Engineer: The target is the Co-chaperone DjlA N-terminal domain-containing protein from Neisseriales: MKTYLPNSPEAAASILSMFLLGNGDAYDDELDAFDRLRVYPLLGLTRKAFIEVFKTYCDNISDEADESGHIRLIDRERAERLFANVTDRKKRIVISALALDLCKADQQIQEGEMALLKHMLACWGLTLADIESEFVRP

The starting antibody Fv, numbered sequentially along each chain, is: VH: QVQLVQSGAEVKKPGASVKVSCKAFGYNFDFYFIHWVRQAPGQGLEWVGWIIPLLGVTNYAQKFQGRVTMTRDTSISTAYMELSRLRSDDTAVYYCARNLILTPYLDIWGQGTMVTVSS VL: DIQMTQSPSSVSASVGDRVTIACRASESIENNLNWYQQRPGKAPQLLIYAASRLQSGVPSRFSGSGSGTDFTLTINSLQPEDFATYYCQQSYSLFDTFGGGTKLEIK

The predicted pose of the binder on its target:
């Protein structure tokens, strides 16, 4: 797995790439929604740069196929390496808000996606209440 | 109390610069975009640009590229807009307004700062 | 840039009337359309977001509708305090744009 500089825009994008894959075949729609929500400048990236990170992430997990040729889309050790690469609390809060938005986007919250989100929050010492209290929802 | 409080009115000559401040109270400044919107006397609203206080990243309307600079000081929860090479048609009330990340609407506005450009 | 066209530019109506204000985008903005009310001498205030969602504290006589390119703001049972100028604003692109405004005058 490619490792980016700690707290870099690419480190954040790698975490979000993991959540995007959990969204199934609609990830193109989520990339377009990211433009409308101004996600790319919020992360400090262009859309093109984000997509390059996403492609690199997909290639890397394809290279992690086990001896049976199977690839785990969600892997605890991989996830924890990605989470450890972001240490800035404000960046952690932003990433968590974006991941929560991705989990809610399809109206069907997958058990795996929600479990991944809760694990990330636990690794970072955050709760869903912490994230929701920072972001007013009508 | 959530509010945005702007600096006072300015009178400037053509060719000068003006810097308007916008101080935030009662909320987490880093997580809200700050927009600047102006309104010439008797005219409509015109978007100037925004800044993301968390990163200092900016985006300006093409009309203002090269003349506007938006900055912030997160330690005092204050955003700034500086407009250079002023012209008489820059006479306007300048507003700051906020939007929360992921919620692209301007829910709180400052009181406005009148900038008058005259010889 | 996405151009926002409001109509009419002004309207006169009586207390109790139903008033409809239109806003058209030059290309689809989905539901990324917000409405603001500006009373004379005051800053604008958010009225409606996401085309149809009322901001907290806004009276229920206000409603928004539309998607894509065509949007409307409706005021049912107009009140004297509704004398103001109304602006639509798209938040679809990185370059926000406002409509030209509609001045509502109450007779």
């Amino acid at each position: 797995m490619k490792t980016y500089l700690p707290n870099s825009p690419e480190a954040a994008a790698s975490i979000l790439s993991m959540f995007l894959l959990g969204n199934g075949d609609a990830y193109d729609d989520e990339l377009d929604a990211f433009d409308r929500l101004r996600v790319y400048p919020l992360l400090g990236l262009t859309r093109k740069a984000f997509i390059e990170v996403f492609k690199t992430y997909c290639d890397n997990i394809s290279d992690e196929a086990d001896e049976s040729g199977h690839i785990r889309l969600i892997d605890r050790e991989r996830a924890e390496r990605l989470f450890a690469n972001v240490t800035d609390r404000k960046k952690r809060i932003v990433i968590s808000a974006l991941a929560l938005d991705l989990c809610k986007a399809d109206q069907q919250i997958q058990e795996g996606e929600m479990a991944l989100l809760k694990h990330m929050l636990a690794c970072w010492g955050l709760t869903l209440a912490d994230i929701e209290s920072e972001f007013v929802r009508p | 109390q959530v509010q945005l409080v702007q600096s006072g009115a300015e009178v400037k000559k053509p060719g000068a610069s003006v810097k308007v401040s916008c101080k935030a109270f009662g909320y987490n400044f880093d997580f809200y975009f700050i927009h600047w919107v102006r309104q010439a006397p008797g005219q409509g609203l015109e978007w100037v640009g925004w800044i993301i206080p968390l990163l200092g990243v900016t985006n300006y309307a093409q009309k203002f590229q090269g003349r506007v600079t938006m900055t912030r000081d997160t330690s005092i929860s204050t955003a700034y807009m500086e407009l250079s090479r002023l012209r008489s048609d820059d006479t306007a009330v300048y507003y700051c307004a906020r939007n929360l990340i992921l919620t692209p609407y301007l829910d709180i506005w400052g009181q406005g700062t009148m900038v008058t450009v005259s010889s | 840039d996405i151009q926002m066209t409001q109509s009419p530019s002004s309207v006169s109506a009586s207390v109790g009337d139903r008033v409809t204000i239109a806003c058209r985008a030059s290309e689809s903005i989905e539901n990324n359309l917000n409405w603001y009310q500006q009373r004379p001498g005051k800053a604008p205030q958010l009225l409606i977001y996401a085309a149809s969602r009322l901001q907290s504290g806004v009276p229920s006589r206000f409603s928004g509708s539309g998607s894509g390119t065509d949007f409307t703001l409706t005021i049912n049972s107009l009140q004297p305090e509704d004398f103001a100028t109304y602006y639509c604003q798209q938040s679809y692109s990185l370059f926000d744009t406002f409509g030209g405004g509609t001045k509502l005058e109450i007779k």

Analyst: All structures and binding effects here are computed predictions, not measurements.

Engineer: With H: and L: marking the antibody's heavy and light chains, and target residues unprefixed, does H:L102Q in CDR-H3 raise, lower or preserve binding?

Analyst: It lowers predicted binding sharply. The leucine rests against L37, A97, L98 and D101, a mostly nonpolar helical patch that probably suits a polar amide poorly. The candidate cannot be placed reliably, so the glutamine's contacts are unknown.

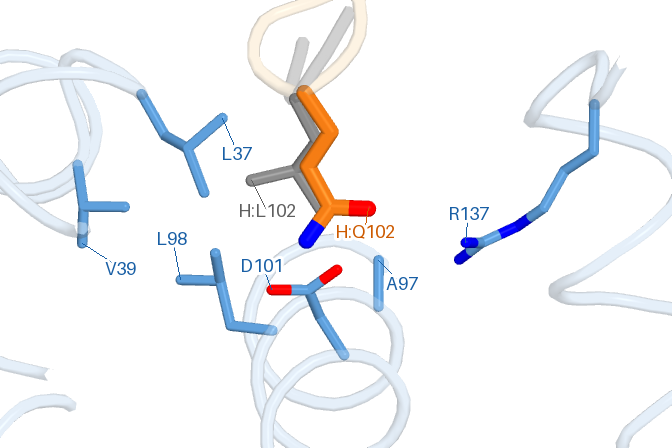
H:L102Q overlaid on the earlier pose near L37, A97, L98 and D101, with the old side chain gray, the new one orange and target residues blue. Each close-up shows one of several predicted models, with close polar atoms joined by dashes; the description keeps to bonds found in a majority of the models.

Engineer: Is a candidate combining H:L100M in CDR-H3 with L:E30W in CDR-L1 tighter or looser than the baseline?

Analyst: Looser, in the prediction. H:L100 originally touches F135, and L:E30 forms a salt bridge with R36. Tryptophan cannot keep that charge pairing, but the new pose is uncertain and either swap could be responsible.

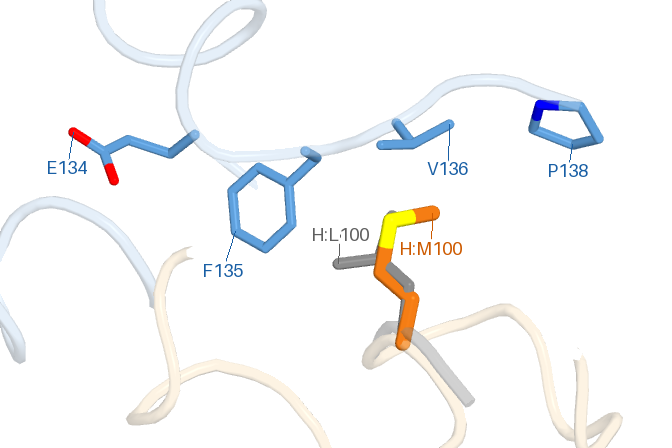
H:L100M beside E134, F135, V136 and P138.

Engineer: Is binding impaired by H:Y105K in CDR-H3?

Analyst: Yes, predicted binding is severely impaired. The tyrosine has no consistent target contact and the lysine candidate has no dependable pose, so contacts don't explain the loss.

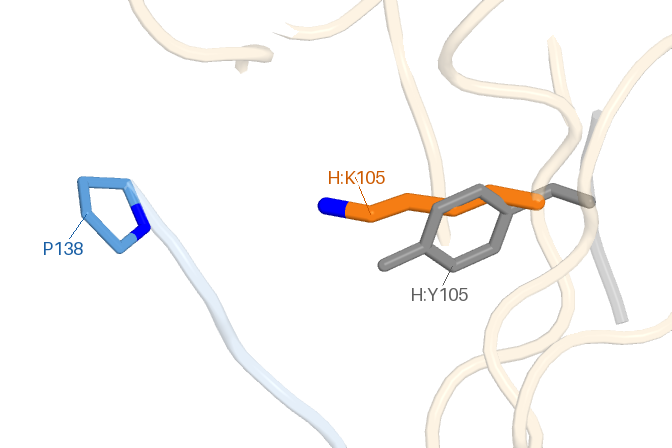
H:Y105K shown with P138.

Engineer: What follows from H:N99L, also in CDR-H3?

Analyst: Decline, predicted to be steep. The asparagine only grazes R38, and the leucine's placement is unresolved. A small polar group may suit the arginine's surroundings better than a hydrocarbon does.

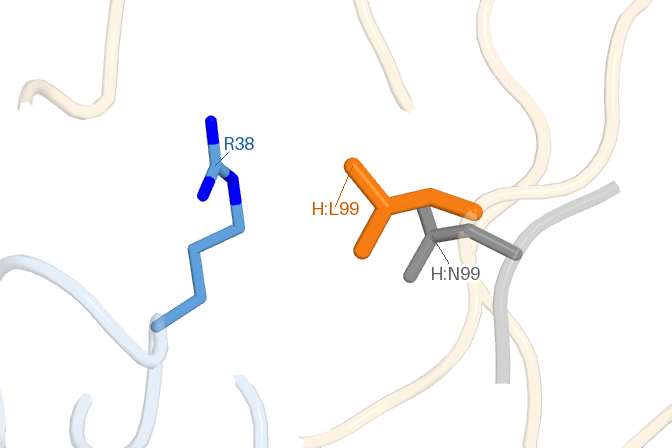
H:N99L shown with R38.

Engineer: What happens with H:P104T in CDR-H3 plus L:S93G in CDR-L3?

Analyst: Binding is predicted to improve greatly, and both swaps enter the baseline. Threonine, like proline, only brushes R36, L37 and R38. Glycine loses the serine's backbone hydrogen bond to R38, and H:L102 loses contact with L37. These changes don't explain the gain. Both swaps could give the loops more freedom to settle, but neither can be credited alone.

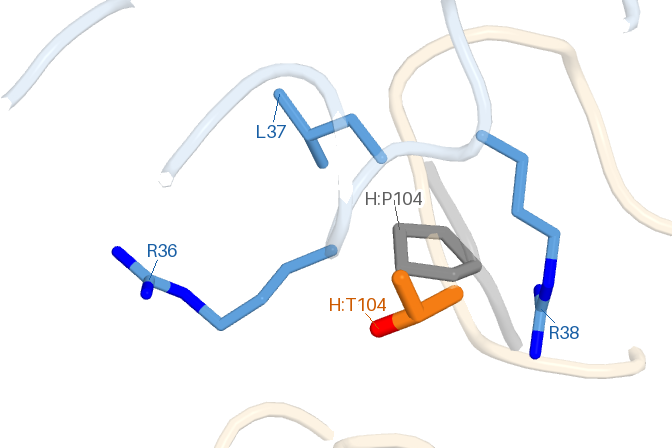
H:P104T beside R36, L37 and R38.

Engineer: Does H:L102W make a weaker or stronger partner?

Analyst: Much weaker, the prediction suggests. Tryptophan keeps the leucine's contacts with A97 and L98 and adds L42 and F135, so touching more residues is no guarantee of a better fit. Since glutamine also fares badly, this site seems to prefer a nonpolar side chain of moderate size.

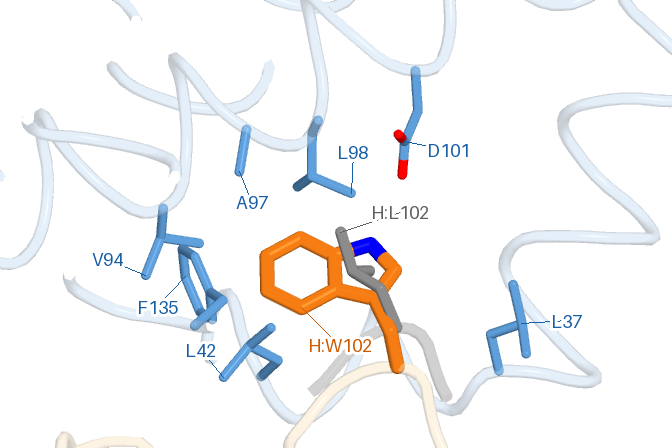
H:L102W among L42, A97, L98 and F135.

Engineer: Does L:Y92D in CDR-L3 raise, lower or preserve binding?

Analyst: It preserves predicted binding, and the baseline keeps tyrosine. Both residues lie against R36. Aspartate offers a complementary charge, but no salt bridge appears.

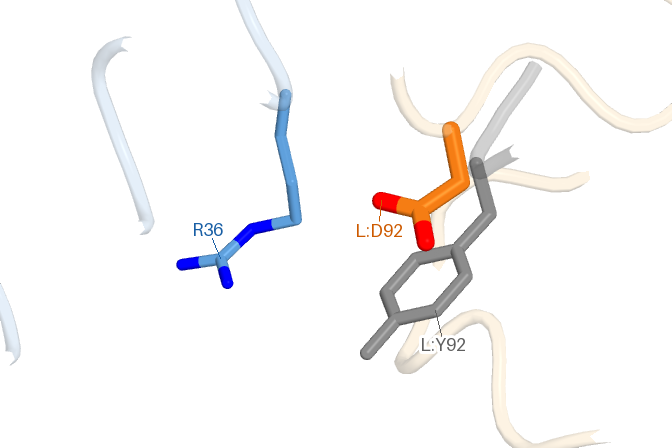
L:Y92D beside R36.

Engineer: Is the H:Y105W candidate tighter or looser?

Analyst: Neither; modelled affinity roughly matches the baseline, which stays. Neither ring makes lasting contact with the target. Given the lysine result, an aromatic residue here may support the antibody's own loop structure.

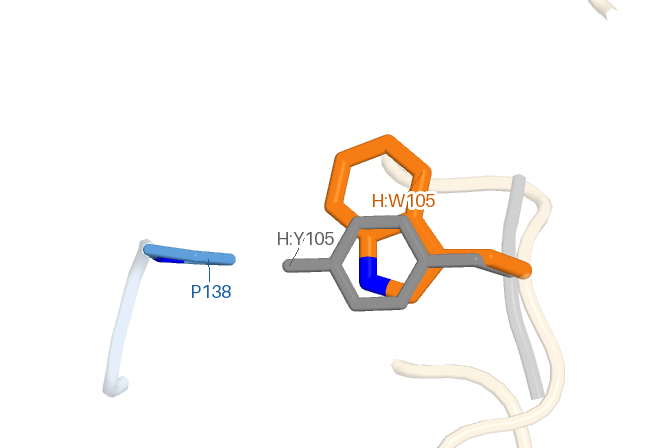
H:Y105W shown with P138.

Engineer: Does H:F31L in CDR-H1 impair binding?

Analyst: Yes, it is predicted to. Phenylalanine spans K90, I93, V94, E134 and F135, while leucine lets go of K90 and V94. H:I101 picks up V94, but that apparently cannot replace the broad ring's coverage of this helical surface.

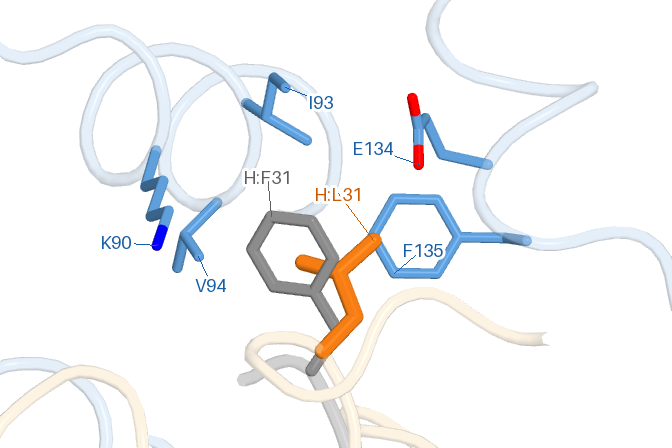
H:F31L among K90, I93, V94, E134 and F135.

Engineer: How would you sum up H:W50M in CDR-H2 together with L:S91G in CDR-L3?

Analyst: A large predicted decline. Tryptophan lies against R38 and P41, whereas methionine retains only R38. The light-chain position skims R36 and R38 as either serine or glycine. Losing the flat ring is a plausible cause, though the two effects are not separated here.

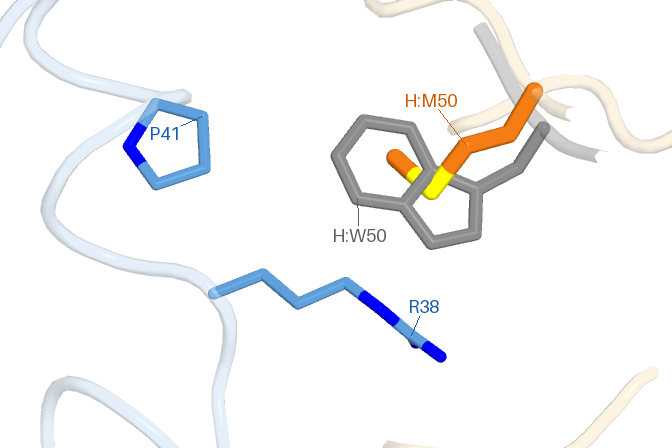
H:W50M beside R38 and P41.

Engineer: What happens when the binder carries H:W50A alone?

Analyst: Binding is expected to deteriorate. Alanine is too short to hold either R38 or P41, which supports a role for the ring. The drop is smaller than for the paired swaps, so methionine or L:S91G may carry a further cost.

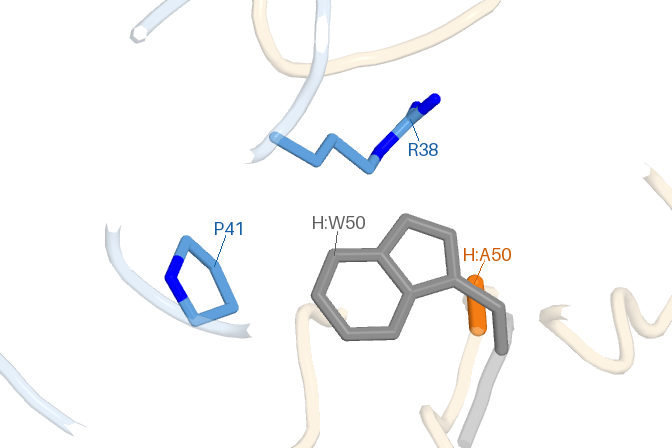
H:W50A shown with R38 and P41.

Engineer: Is the candidate with L:N32F in CDR-L1 a weaker or stronger partner?

Analyst: Stronger, by prediction, and it becomes the baseline. Asparagine has no regular contact with the target, while phenylalanine reaches R36. An aromatic face can lie well against arginine's long chain and flat charged group, which may account for the gain. L:S91 also acquires a backbone hydrogen bond to R38.

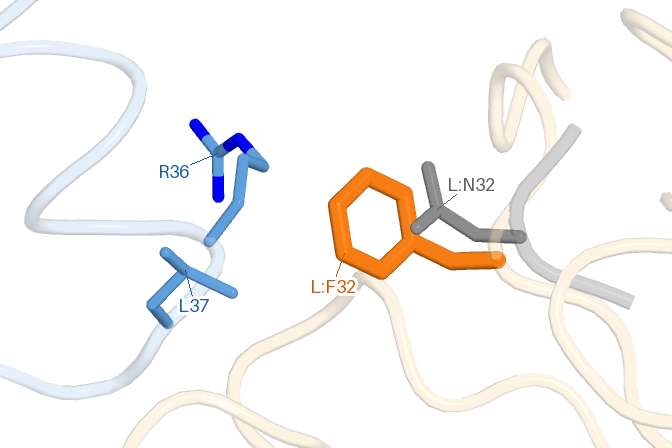
L:N32F beside R36 and L37.

Engineer: Does H:I52L in CDR-H2 raise, lower or preserve binding?

Analyst: It raises computed binding and joins the baseline. Isoleucine touches P41 and L42, and leucine only L42. The H:L55 contact with L43 and the L:S91 bond to R38 also disappear. However, H:N28 in CDR-H1 now lies against F135 and hydrogen bonds to the backbones of E134 and F135. Moving the side chain's branch point may let the neighboring loop seat better.

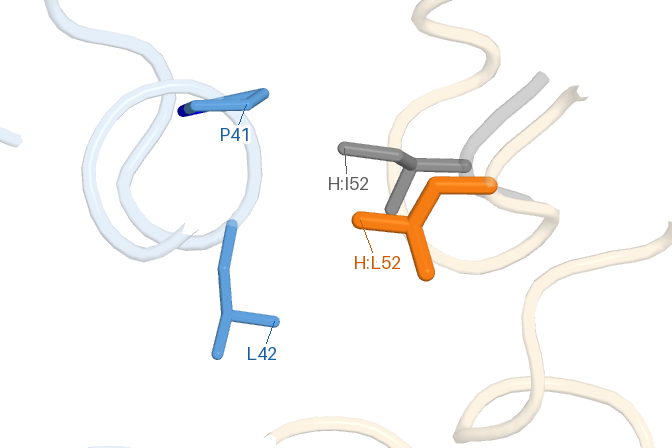
H:I52L beside P41 and L42.

Engineer: Is L:S91R tighter or looser than that baseline?

Analyst: Looser, as modelled. Serine hardly reaches R36 and R38. Arginine hydrogen bonds to the R36 backbone but presses against R38, bringing like charges together. Elsewhere, L:G93 gains a backbone hydrogen bond to R38, while H:N28 trades its backbone bonds and F135 contact for a different bond to E134. Repulsion, that rearrangement or both may outweigh the additions.

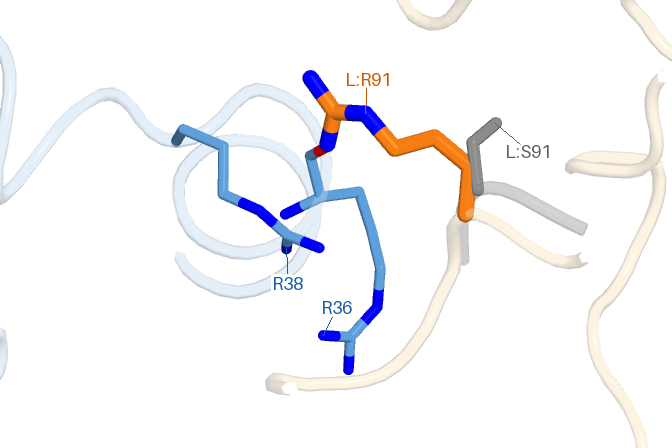
L:S91R beside R36 and R38.

Engineer: Is binding impaired by L:Y92H?

Analyst: No, predicted binding is preserved, and the baseline is unchanged. Histidine stays against R36 but lacks the backbone hydrogen bond that tyrosine now makes to it. Together with aspartate, this suggests a tolerant position.

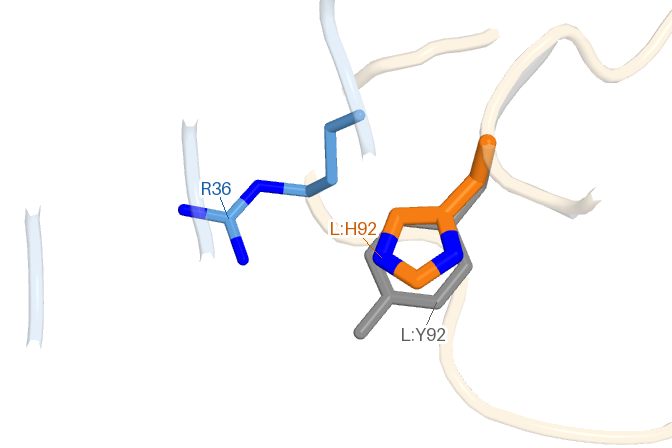
L:Y92H beside R36.

Engineer: What verdict describes the effect of H:F31R?

Analyst: Decline, and a large one in the prediction. No trustworthy pose emerges for this candidate. The phenylalanine's site includes nonpolar I93, V94 and F135 and positive K90, probably a poor setting for arginine despite nearby E134.

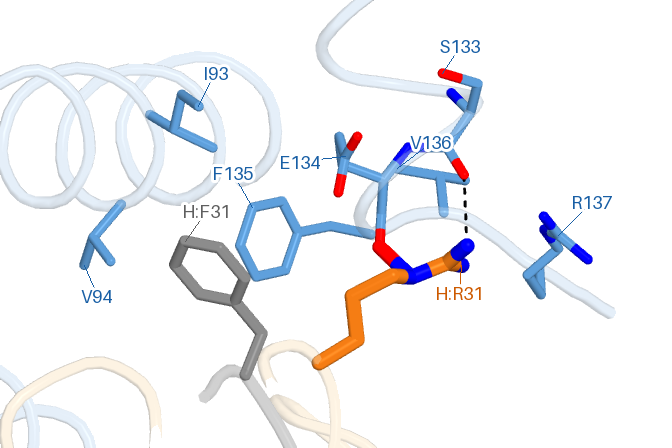
H:F31R shown with I93, V94, E134 and F135.

Engineer: What happens to binding with H:V57N in CDR-H2?

Analyst: It is expected to stay level, so valine remains. Valine has only a glancing contact with P41, while asparagine hydrogen bonds to its backbone. That bond may merely repay the cost of taking the amide out of water.

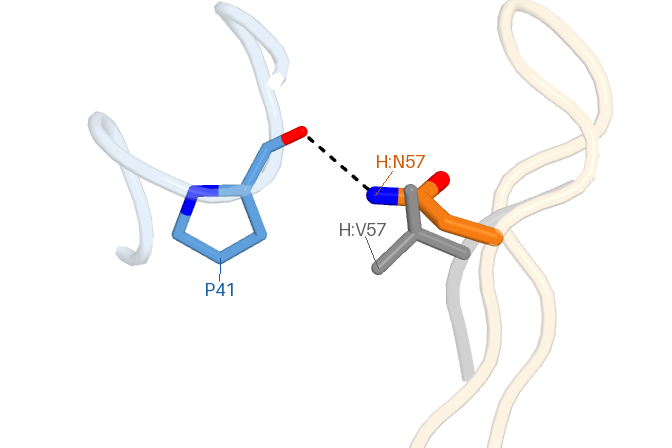
H:V57N beside P41.

Engineer: Which candidate ranks best overall?

Analyst: The one carrying H:I52L, H:P104T, L:N32F and L:S93G. It has a confidently modelled interface and is predicted to bind far better than the start: VH: QVQLVQSGAEVKKPGASVKVSCKAFGYNFDFYFIHWVRQAPGQGLEWVGWILPLLGVTNYAQKFQGRVTMTRDTSISTAYMELSRLRSDDTAVYYCARNLILTTYLDIWGQGTMVTVSS VL: DIQMTQSPSSVSASVGDRVTIACRASESIENFLNWYQQRPGKAPQLLIYAASRLQSGVPSRFSGSGSGTDFTLTINSLQPEDFATYYCQQSYGLFDTFGGGTKLEIK

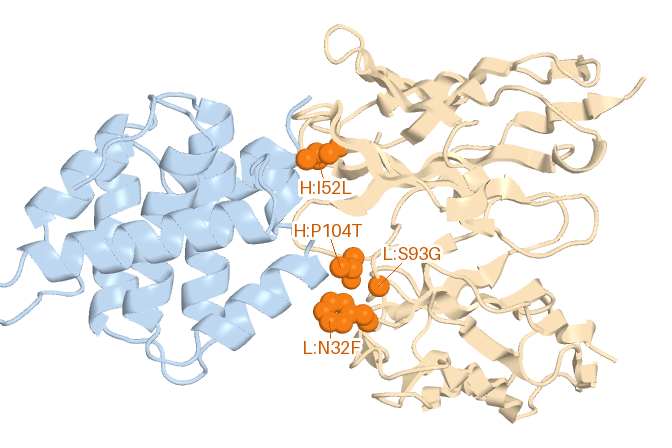
The final complex, with the target pale blue, the binder pale orange and side chains that differ from the start as orange spheres.

Engineer: What does this target want from a binder?

Analyst: The predictions favor well-fitted nonpolar side chains on its helices: a broad ring at H:F31 over I93, V94 and F135, a medium-sized leucine at H:L102 against A97 and L98, and leucine over isoleucine at H:L52 beside L42. H:L100 and H:I101 also cover F135, while H:N28 bonds to the target backbone and H:D30 pairs with K90.

Around the target's arginines they favor aromatic faces, with L:F32 on R36 and H:W50 on R38 and P41. R38 also has polar partners in H:N99 and the acidic L:D96. H:T104 and L:G93 are favored as a pair, whereas L:Y92 and H:V57 tolerate the swaps tried.

They argue against glutamine or tryptophan at H:L102, shrinking H:F31 or H:W50, leucine at H:N99, and positive charge at H:F31, H:Y105 or L:S91. An extra contact or hydrogen bond does not by itself improve predicted binding.